Student: The binder covers a mostly helical surface of aminopyrimidine aminohydrolase from Synergistales, where hydrophobic side chains lie among charged ones.

The target is: MVKRLSEILWEENQDIAQSCLNHPFVQGIASGALEREKFNWYVGQDYFYLHAFAKAFCLATVKTPDAEGMRAFHKLAGGALGEMKLHKGFEETLAAEVEKVIPSKATRMYTDFLLATAWSSDAGLIAAATTPCNRLYAWLGQNLKGHLDDESNPYIDWILMYSSDSFEELAKETERLVDLYALDDENTRSVYRYAMICEYEFFDAAWKYSPPEAEL

The starting minibinder, 71 residues long, is: SELRHLSRARRDDIVAIFVEATEDSGETDLEFQFDRFIRFLLPAYGLSRAAGKELKRETIGRAAPLLEARQ

Here is the predicted structure of the unmutated complex.
């Protein structure tokens, strides 16, 4: 039985996946104990990530060699653009309380990597660079399903969304594109693992965030 | 209602944003699309789970006919 490349890539990065699951930021979401300021800062950073994510799918659309891949990457780009609009509308109309942020070092590490890969590489490498965002989050949400009975947890909808069947389908779609277009080589492994490292650093930066202290 | 702390104008804005974002994405699963939206909203505003469910029902119920009219 020959394993799919996307399965091999995921299995090879279980050390990072486990580090993310065990990270105090993620465990704080699970328990409901995560400080609101850290979560709100993380949400602000996610907007900048989505911008690069959407552009990466747009570039993959142009670079895909056939109509099936073009339609698939175009749909993924549309999803990211829609999510950006929800974030932007949130900031403009509802979320006066969400911390206004600039891109952190961890955010720029990830977005620079995504855009450099998307600009310089083929659709297969772009699929490999973008898959960890969906697969890791689906896996995290599924592993945290046991916390869904805690009605006092302010982060329960984060867990609900990422553990959903629809989000698993999204993760499977990005993995299908890896299986179709990426080569089983060291470059693909390096790109996938770097994206996994960026995911960890994204959580770690949010955990280490402290809001500015009020004067006096 | 669980939504009395959100003004009608604010709830109207939520519906408008949701319609536009859904149109941009082409997403047909409105439950999933709202879940994408709400995963950040409730913690940021400290809304209860009951308020979130009511907002979801109102938003999808108002958005669905608007999305149909735009086709």
């Amino acid at each position: 039985m020959v394993k799919r490349l996307s399965e091999i890539l995921w299995e090879e990065n279980q050390d990072i996946a486990q580090s993310c699951l065990n990270h105090p930021f993620v465990q704080g979401i699970a328990s409901g104990a995560l400080e609101r300021e850290k979560f709100n800062w993380y949400v602000g950073q996610d907007y900048f990530y989505l911008h690069a994510f959407a552009k990466a799918f747009c570039l993959a659309t142009v670079k895909t060699p056939d109509a099936e891949g073009m339609r698939a990457f175009h749909k993924l780009a549309g999803g990211a653009l829609g999510e950006m609009k929800l974030h932007k509308g949130f900031e403009e109309t509802l979320a006066a309380e969400v911390e206004k942020v600039i891109p952190s070092k961890a955010t720029r590490m990830y977005t620079d990597f995504l855009l450099a890969t998307a600009w310089s590489s083929d659709a297969g490498l772009i699929a490999a660079a973008t898959t960890p965002c969906n697969r890791l989050y689906a896996w995290l949400g599924q592993n945290l399903k046991g916390h869904l009975d805690d009605e006092s947890n302010p982060y329960i909808d984060w867990i609900l969304m990422y553990s959903s069947d629809s989000f698993e389908e999204l993760a499977k779609e990005t993995e299908r594109l890896v299986d179709l277009y990426a080569l089983d080589d060291e470059n693909t492994r390096s790109v996938y693992r770097y994206a996994m490292i960026c995911e960890y650093e994204f959580f770690d930066a949010a955990w280490k965030y402290s809001p500015p202290e009020a004067e006096l | 209602s669980e939504l009395r702390h959100l003004s009608r104008a604010r709830r109207d804005d939520i519906v408008a944003i949701f319609v536009e974002a859904t149109e941009d994405s082409g997403e047909t699963d409105l439950e999933f699309q709202f879940d994408r939206f709400i995963r950040f909203l409730l913690p940021a505003y400290g809304l209860s789970r009951a308020a979130g469910k009511e907002l979801k029902r109102e938003t999808i119920g108002r958005a669905a006919p608007l999305l149909e009219a735009r086709q």

Tutor: All the structures and binding outcomes here are computed, not measured.

Student: Does p.Asp24Leu, in the binder's first helix, make it a better binder?

Tutor: Yes, it is predicted to. Asp24 forms a salt bridge with target Lys85, whereas leucine rests against that lysine, whose long hydrocarbon stem can suit a nonpolar neighbour. This becomes the running best.

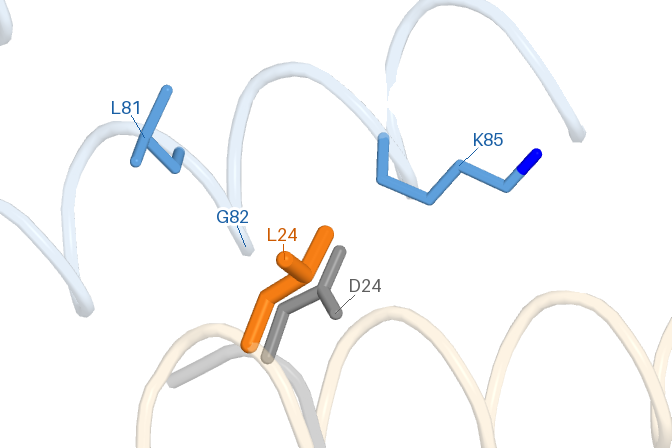
p.Asp24Leu beside target Leu81, Gly82 and Lys85, with the old side chain gray, the new one orange and target residues blue. Only one of the repeated predictions is pictured each time, with dashes for its possible hydrogen bonds; the description keeps to bonds found in a majority of the models.

Student: Quick check on p.Asp35Ala with p.Phe37Met, in the second helix: gain, loss, or wash?

Tutor: A predicted gain, and both carry forward. Ala35 sits against target Met161, which aspartate only grazes. Met37 keeps phenylalanine's contacts with target Leu86 and Phe90 but loses Leu94. Either substitution could be responsible.

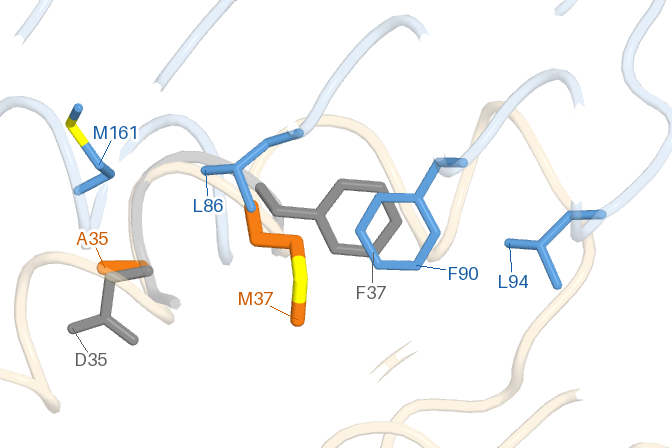
p.Phe37Met and p.Asp35Ala with target Leu86, Phe90, Leu94 and Met161.

Student: Does binding survive p.Asp13Asn with p.Ala35Glu intact?

Tutor: No, predicted binding weakens sharply. In the first helix, Asn13 turns a packing contact with target Thr93 into a hydrogen bond. Glu35 touches target Leu160 and Met161 but brings its negative charge near Asp157. Repulsion is a plausible cause, though the pairing leaves that open.

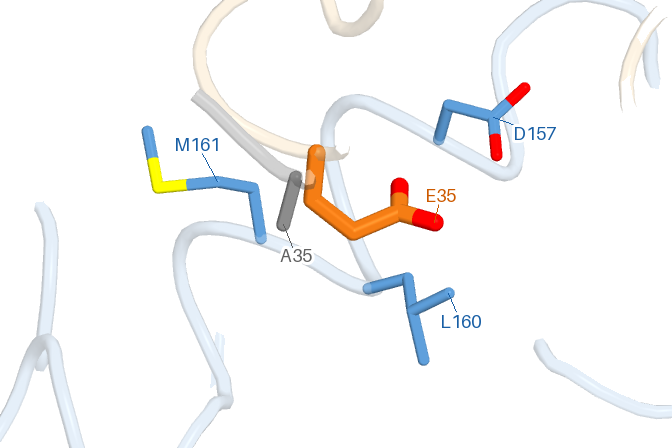
p.Ala35Glu with target Asp157, Leu160 and Met161.

Student: With p.Met37Tyr and p.Leu42His, is binding tightened or loosened?

Tutor: Seemingly neither, as modelled. Tyr37 meets target Leu86 and Phe90, as methionine does. Further along the second helix, Leu42 only brushes target Pro154 and Asp157; histidine lies against both and hydrogen-bonds to Asp157. The running best stays.

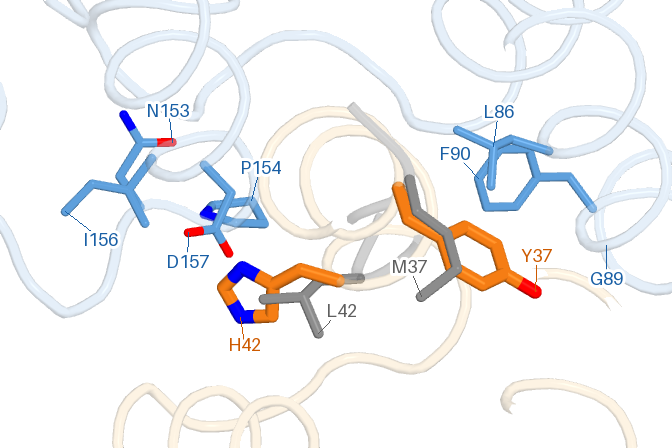
p.Leu42His and p.Met37Tyr with target Leu86, Phe90, Pro154 and Asp157.

Student: Do p.Leu24Gln and p.Met37Leu make a better binder?

Tutor: No, it is predicted to be about the same. Gln24 keeps target Gly82 and trades Lys85 for Leu81, while Leu37 keeps target Leu86 but loses Phe90. Both positions seem to allow some variety, and neither substitution is kept.

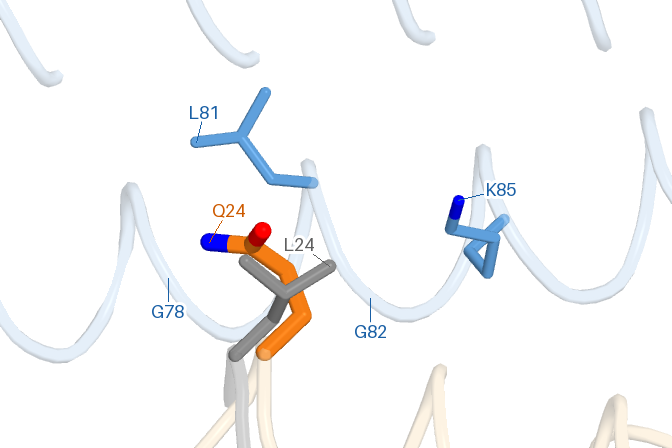
p.Leu24Gln with target Gly78, Leu81, Gly82 and Lys85.

Student: Gain, loss, or wash for p.Asp29Asn with p.Leu42Arg?

Tutor: A computed gain, giving a new running best. Binder loop position 29 hydrogen-bonds to target Ser166 either way. Arg42 replaces leucine's glancing contacts with a salt bridge to target Asp157 and a hydrogen bond to the Asn153 backbone. A long, positive side chain suits that acidic spot, although Asn29 may contribute too.

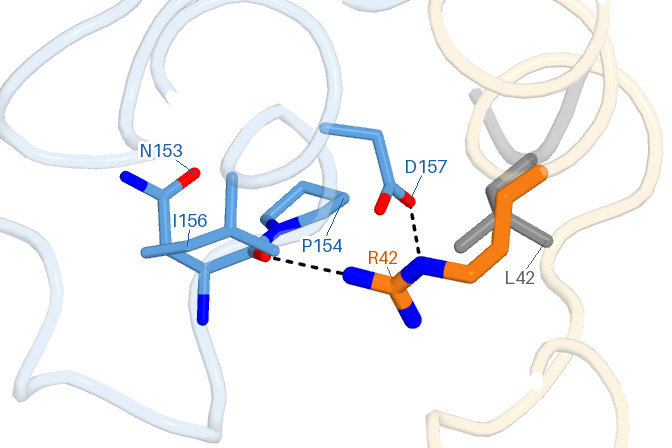
p.Leu42Arg with target Asn153, Pro154, Ile156 and Asp157.

Student: Does binding survive p.Arg36Ile and p.Arg39Ile intact?

Tutor: No, it is expected to weaken. Both second-helix arginines form salt bridges with target Glu83, and binder Arg39 also hydrogen-bonds to target Tyr162. The isoleucines still touch target Met161 but cannot supply those polar bonds, which probably explains the loss.

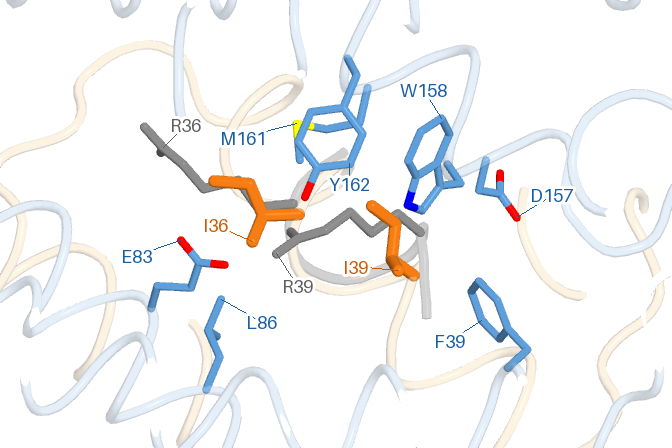
p.Arg39Ile and p.Arg36Ile with target Glu83, Leu86, Met161 and Tyr162.

Student: Do p.Phe32Asp and p.Gly46Asp tighten or loosen binding?

Tutor: They loosen it greatly in the prediction. Phe32, in the second helix, nestles against target Met161, Ser166 and Phe167, while the binder's loop residue Gly46 skims target Arg36. The variant cannot be placed reliably, so its contacts are unknown. Putting a charge on a largely nonpolar patch may be part of the cost.

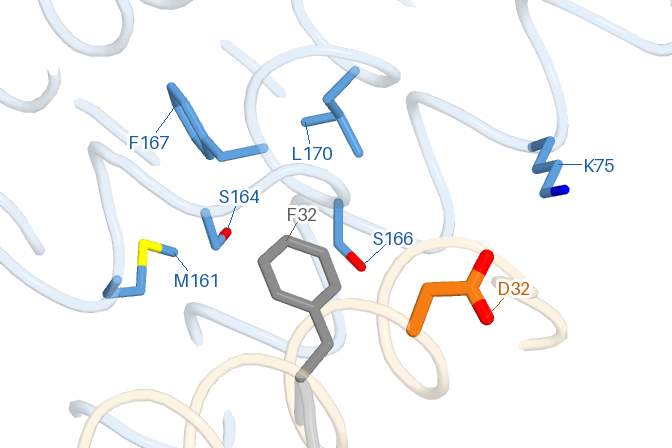
p.Phe32Asp, overlaid on the earlier design's pose, with target Met161, Ser166, Phe167 and Leu170.

Student: Does p.Arg42Tyr make this a better binder?

Tutor: No, a worse one, by prediction. Tyrosine lies against target Pro154 and Asp157 but gives up the salt bridge to Asp157 and the bond to the Asn153 backbone. As a lone substitution, it suggests that arginine's polar contacts matter.

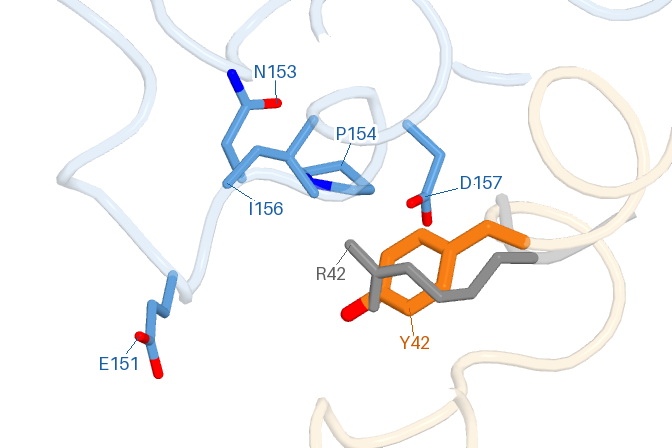
p.Arg42Tyr with target Asn153, Pro154 and Asp157.

Student: And p.Phe40Leu with p.Leu66Ile: gain, loss, or wash?

Tutor: A predicted wash, so neither is kept. In the second helix, Leu40 retains target Val43 and His87 and exchanges Phe39 for Leu86, apparently standing in for the ring. Binder position 66, in the third helix, has no lasting target contact either way.

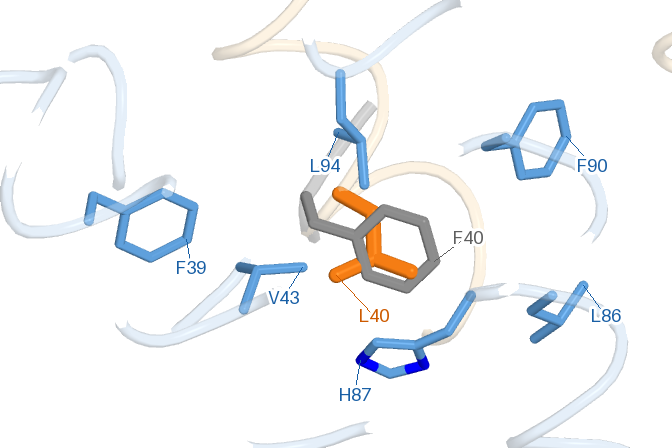
p.Phe40Leu with target Phe39, Val43, Leu86 and His87.

Student: Does binding survive p.Ser1Gln intact?

Tutor: Yes, predicted binding is about the same. Neither residue at this end of the binder steadily touches the target, and the running best stands.

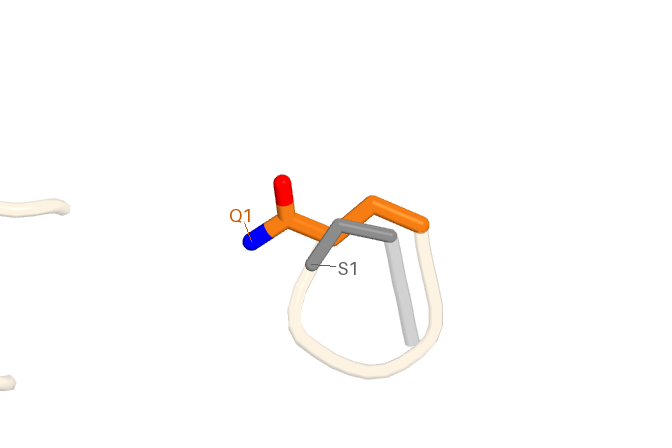
p.Ser1Gln, with no target residue near enough to draw.

Student: With p.Ile17Gln and p.Phe32Leu, is binding tightened or loosened?

Tutor: Loosened, by the look of the prediction. In the first helix, Ile17 covers target Leu86, Gly89 and Phe90, while glutamine reaches only Gly89. Leu32 keeps target Ser166 but loses Met161 and Phe167. Both sites shed hydrophobic contact, so neither alone can be blamed.

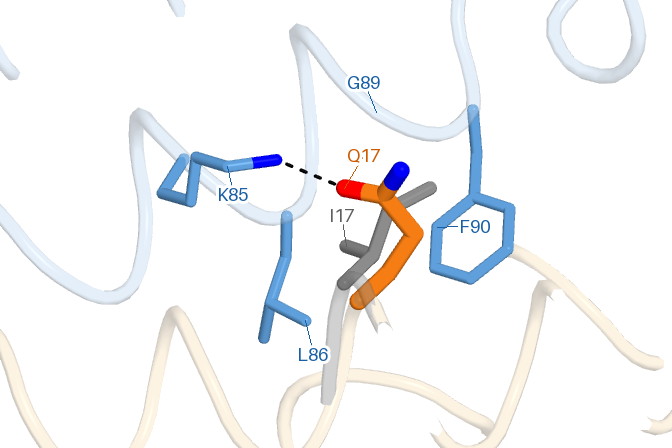
p.Ile17Gln with target Lys85, Leu86, Gly89 and Phe90.

Student: Do p.Ala21Leu and p.Phe32Ala make a better binder?

Tutor: No, a far worse one, as computed. Leu21, in the first helix, meets target Gly82, Lys85 and Leu86, just as alanine does. Ala32 merely grazes target Ser166, and binder Asn29 loses its hydrogen bond there. The missing ring seems the likelier cause, though leucine's bulk could also matter.

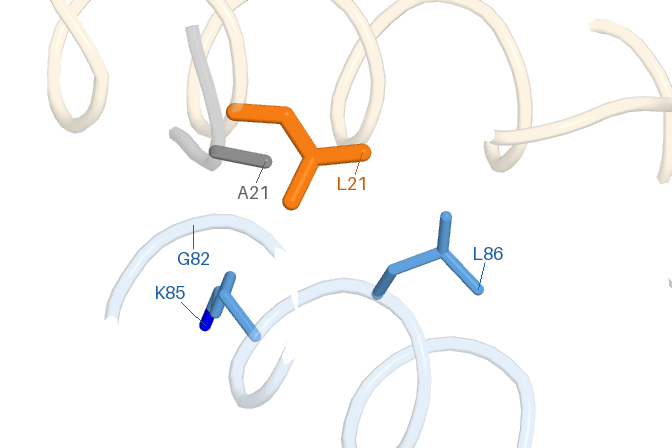
p.Ala21Leu with target Gly82, Lys85 and Leu86.

Student: Quick check on p.Ile17Arg with p.Met37Gln: gain, loss, or wash?

Tutor: A wash in the prediction, and neither carries forward. Arg17 loses target Leu86 and Phe90 but keeps Gly89 and hydrogen-bonds to the Lys85 backbone. Gln37 retains only target Leu86. The contacts don't clearly explain why losing this packing costs so little.

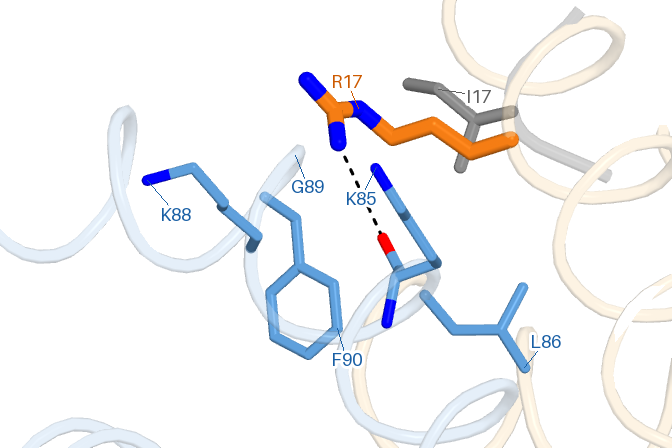
p.Ile17Arg with target Lys85, Leu86, Gly89 and Phe90.

Student: Does binding survive p.Ile17Val and p.Arg49Ile intact?

Tutor: Yes, intact as modelled, though no better. The shorter Val17 keeps target Leu86 and Gly89 without reaching Phe90. In the third helix, Ile49 simply leans on target Glu151, where arginine forms a salt bridge.

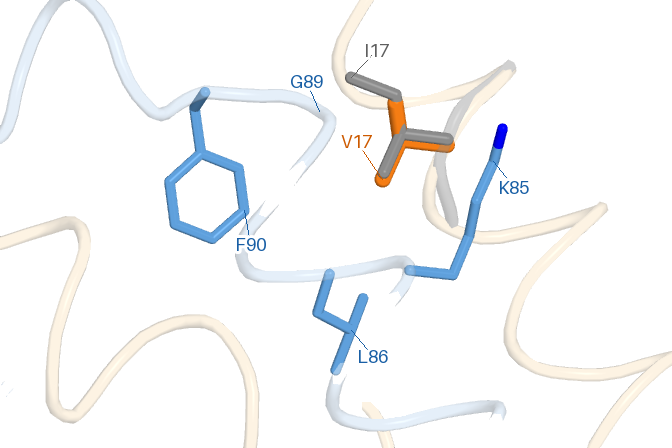
p.Ile17Val with target Lys85, Leu86, Gly89 and Phe90.

Student: With p.Arg49Trp, is binding tightened or loosened?

Tutor: Seemingly neither, as computed. Tryptophan swaps the salt bridge with target Glu151 for a hydrogen bond and spreads onto Ile156 and Leu160. That bridge appears dispensable, but the running best is unchanged.

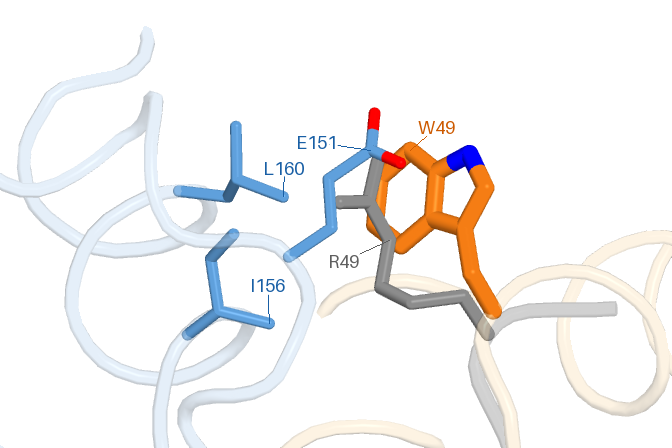
p.Arg49Trp with target Glu151, Ile156 and Leu160.

Student: Do p.Leu24Phe and p.Phe40Ala make a better binder?

Tutor: No, the prediction is worse. Phe24 touches target Leu81 and Lys85, as leucine does in the running best. Ala40 keeps target Val43 but loses Phe39 and His87, so alanine is probably too small for that site, though Phe24 may share the blame.

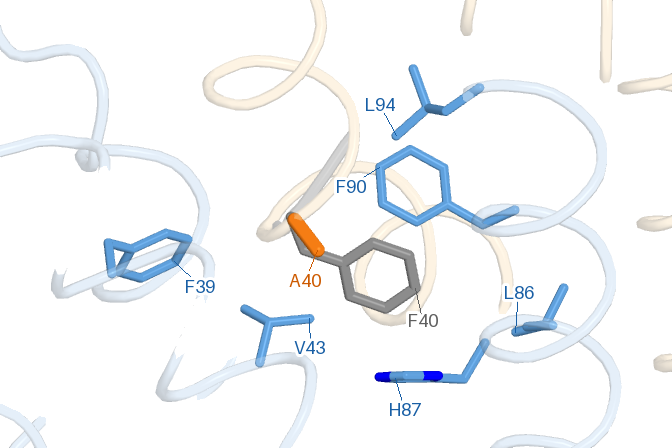
p.Phe40Ala with target Phe39, Val43, Leu86 and His87.

Student: Which design is best overall?

Tutor: The one carrying p.Asp24Leu, p.Asp29Asn, p.Asp35Ala, p.Phe37Met and p.Leu42Arg. It is predicted to bind far better than the start, with a confidently modelled interface.

Its sequence is: SELRHLSRARRDDIVAIFVEATELSGETNLEFQFARMIRFLRPAYGLSRAAGKELKRETIGRAAPLLEARQ

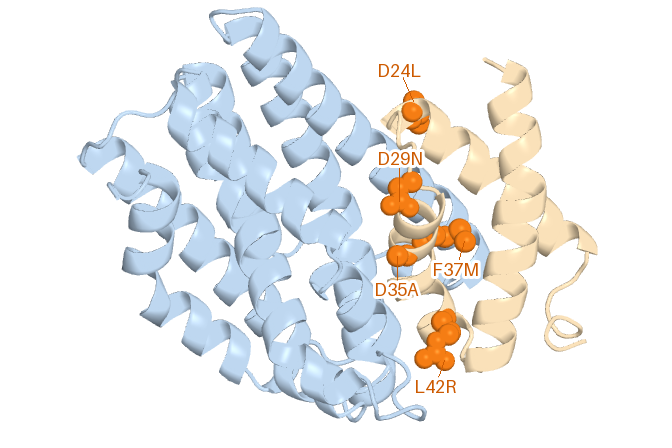
The whole final complex, with the target pale blue, the binder pale orange and side chains that differ from the start as orange spheres.

Student: So what does this target want from a binder?

Tutor: The predictions favor an interface carried mainly by the binder's second helix, though paired substitutions leave some assignments tentative. They favor phenylalanine at 32 against target Met161 and Phe167, and a large hydrophobic side chain at 40, phenylalanine or leucine, against target Val43 and His87. They also favor arginines at binder positions 36 and 39 facing target Glu83, and at 42 facing target Asp157.

Elsewhere on the binder, the better designs have alanine at 21 and 35, asparagine at 29, and uncharged leucine or glutamine at 24, while 17, 37 and 49 tolerate variety. The predictions argue against shrinking Phe32, cutting position 40 down to alanine, removing those three arginines, or placing an acidic side chain beside target Asp157.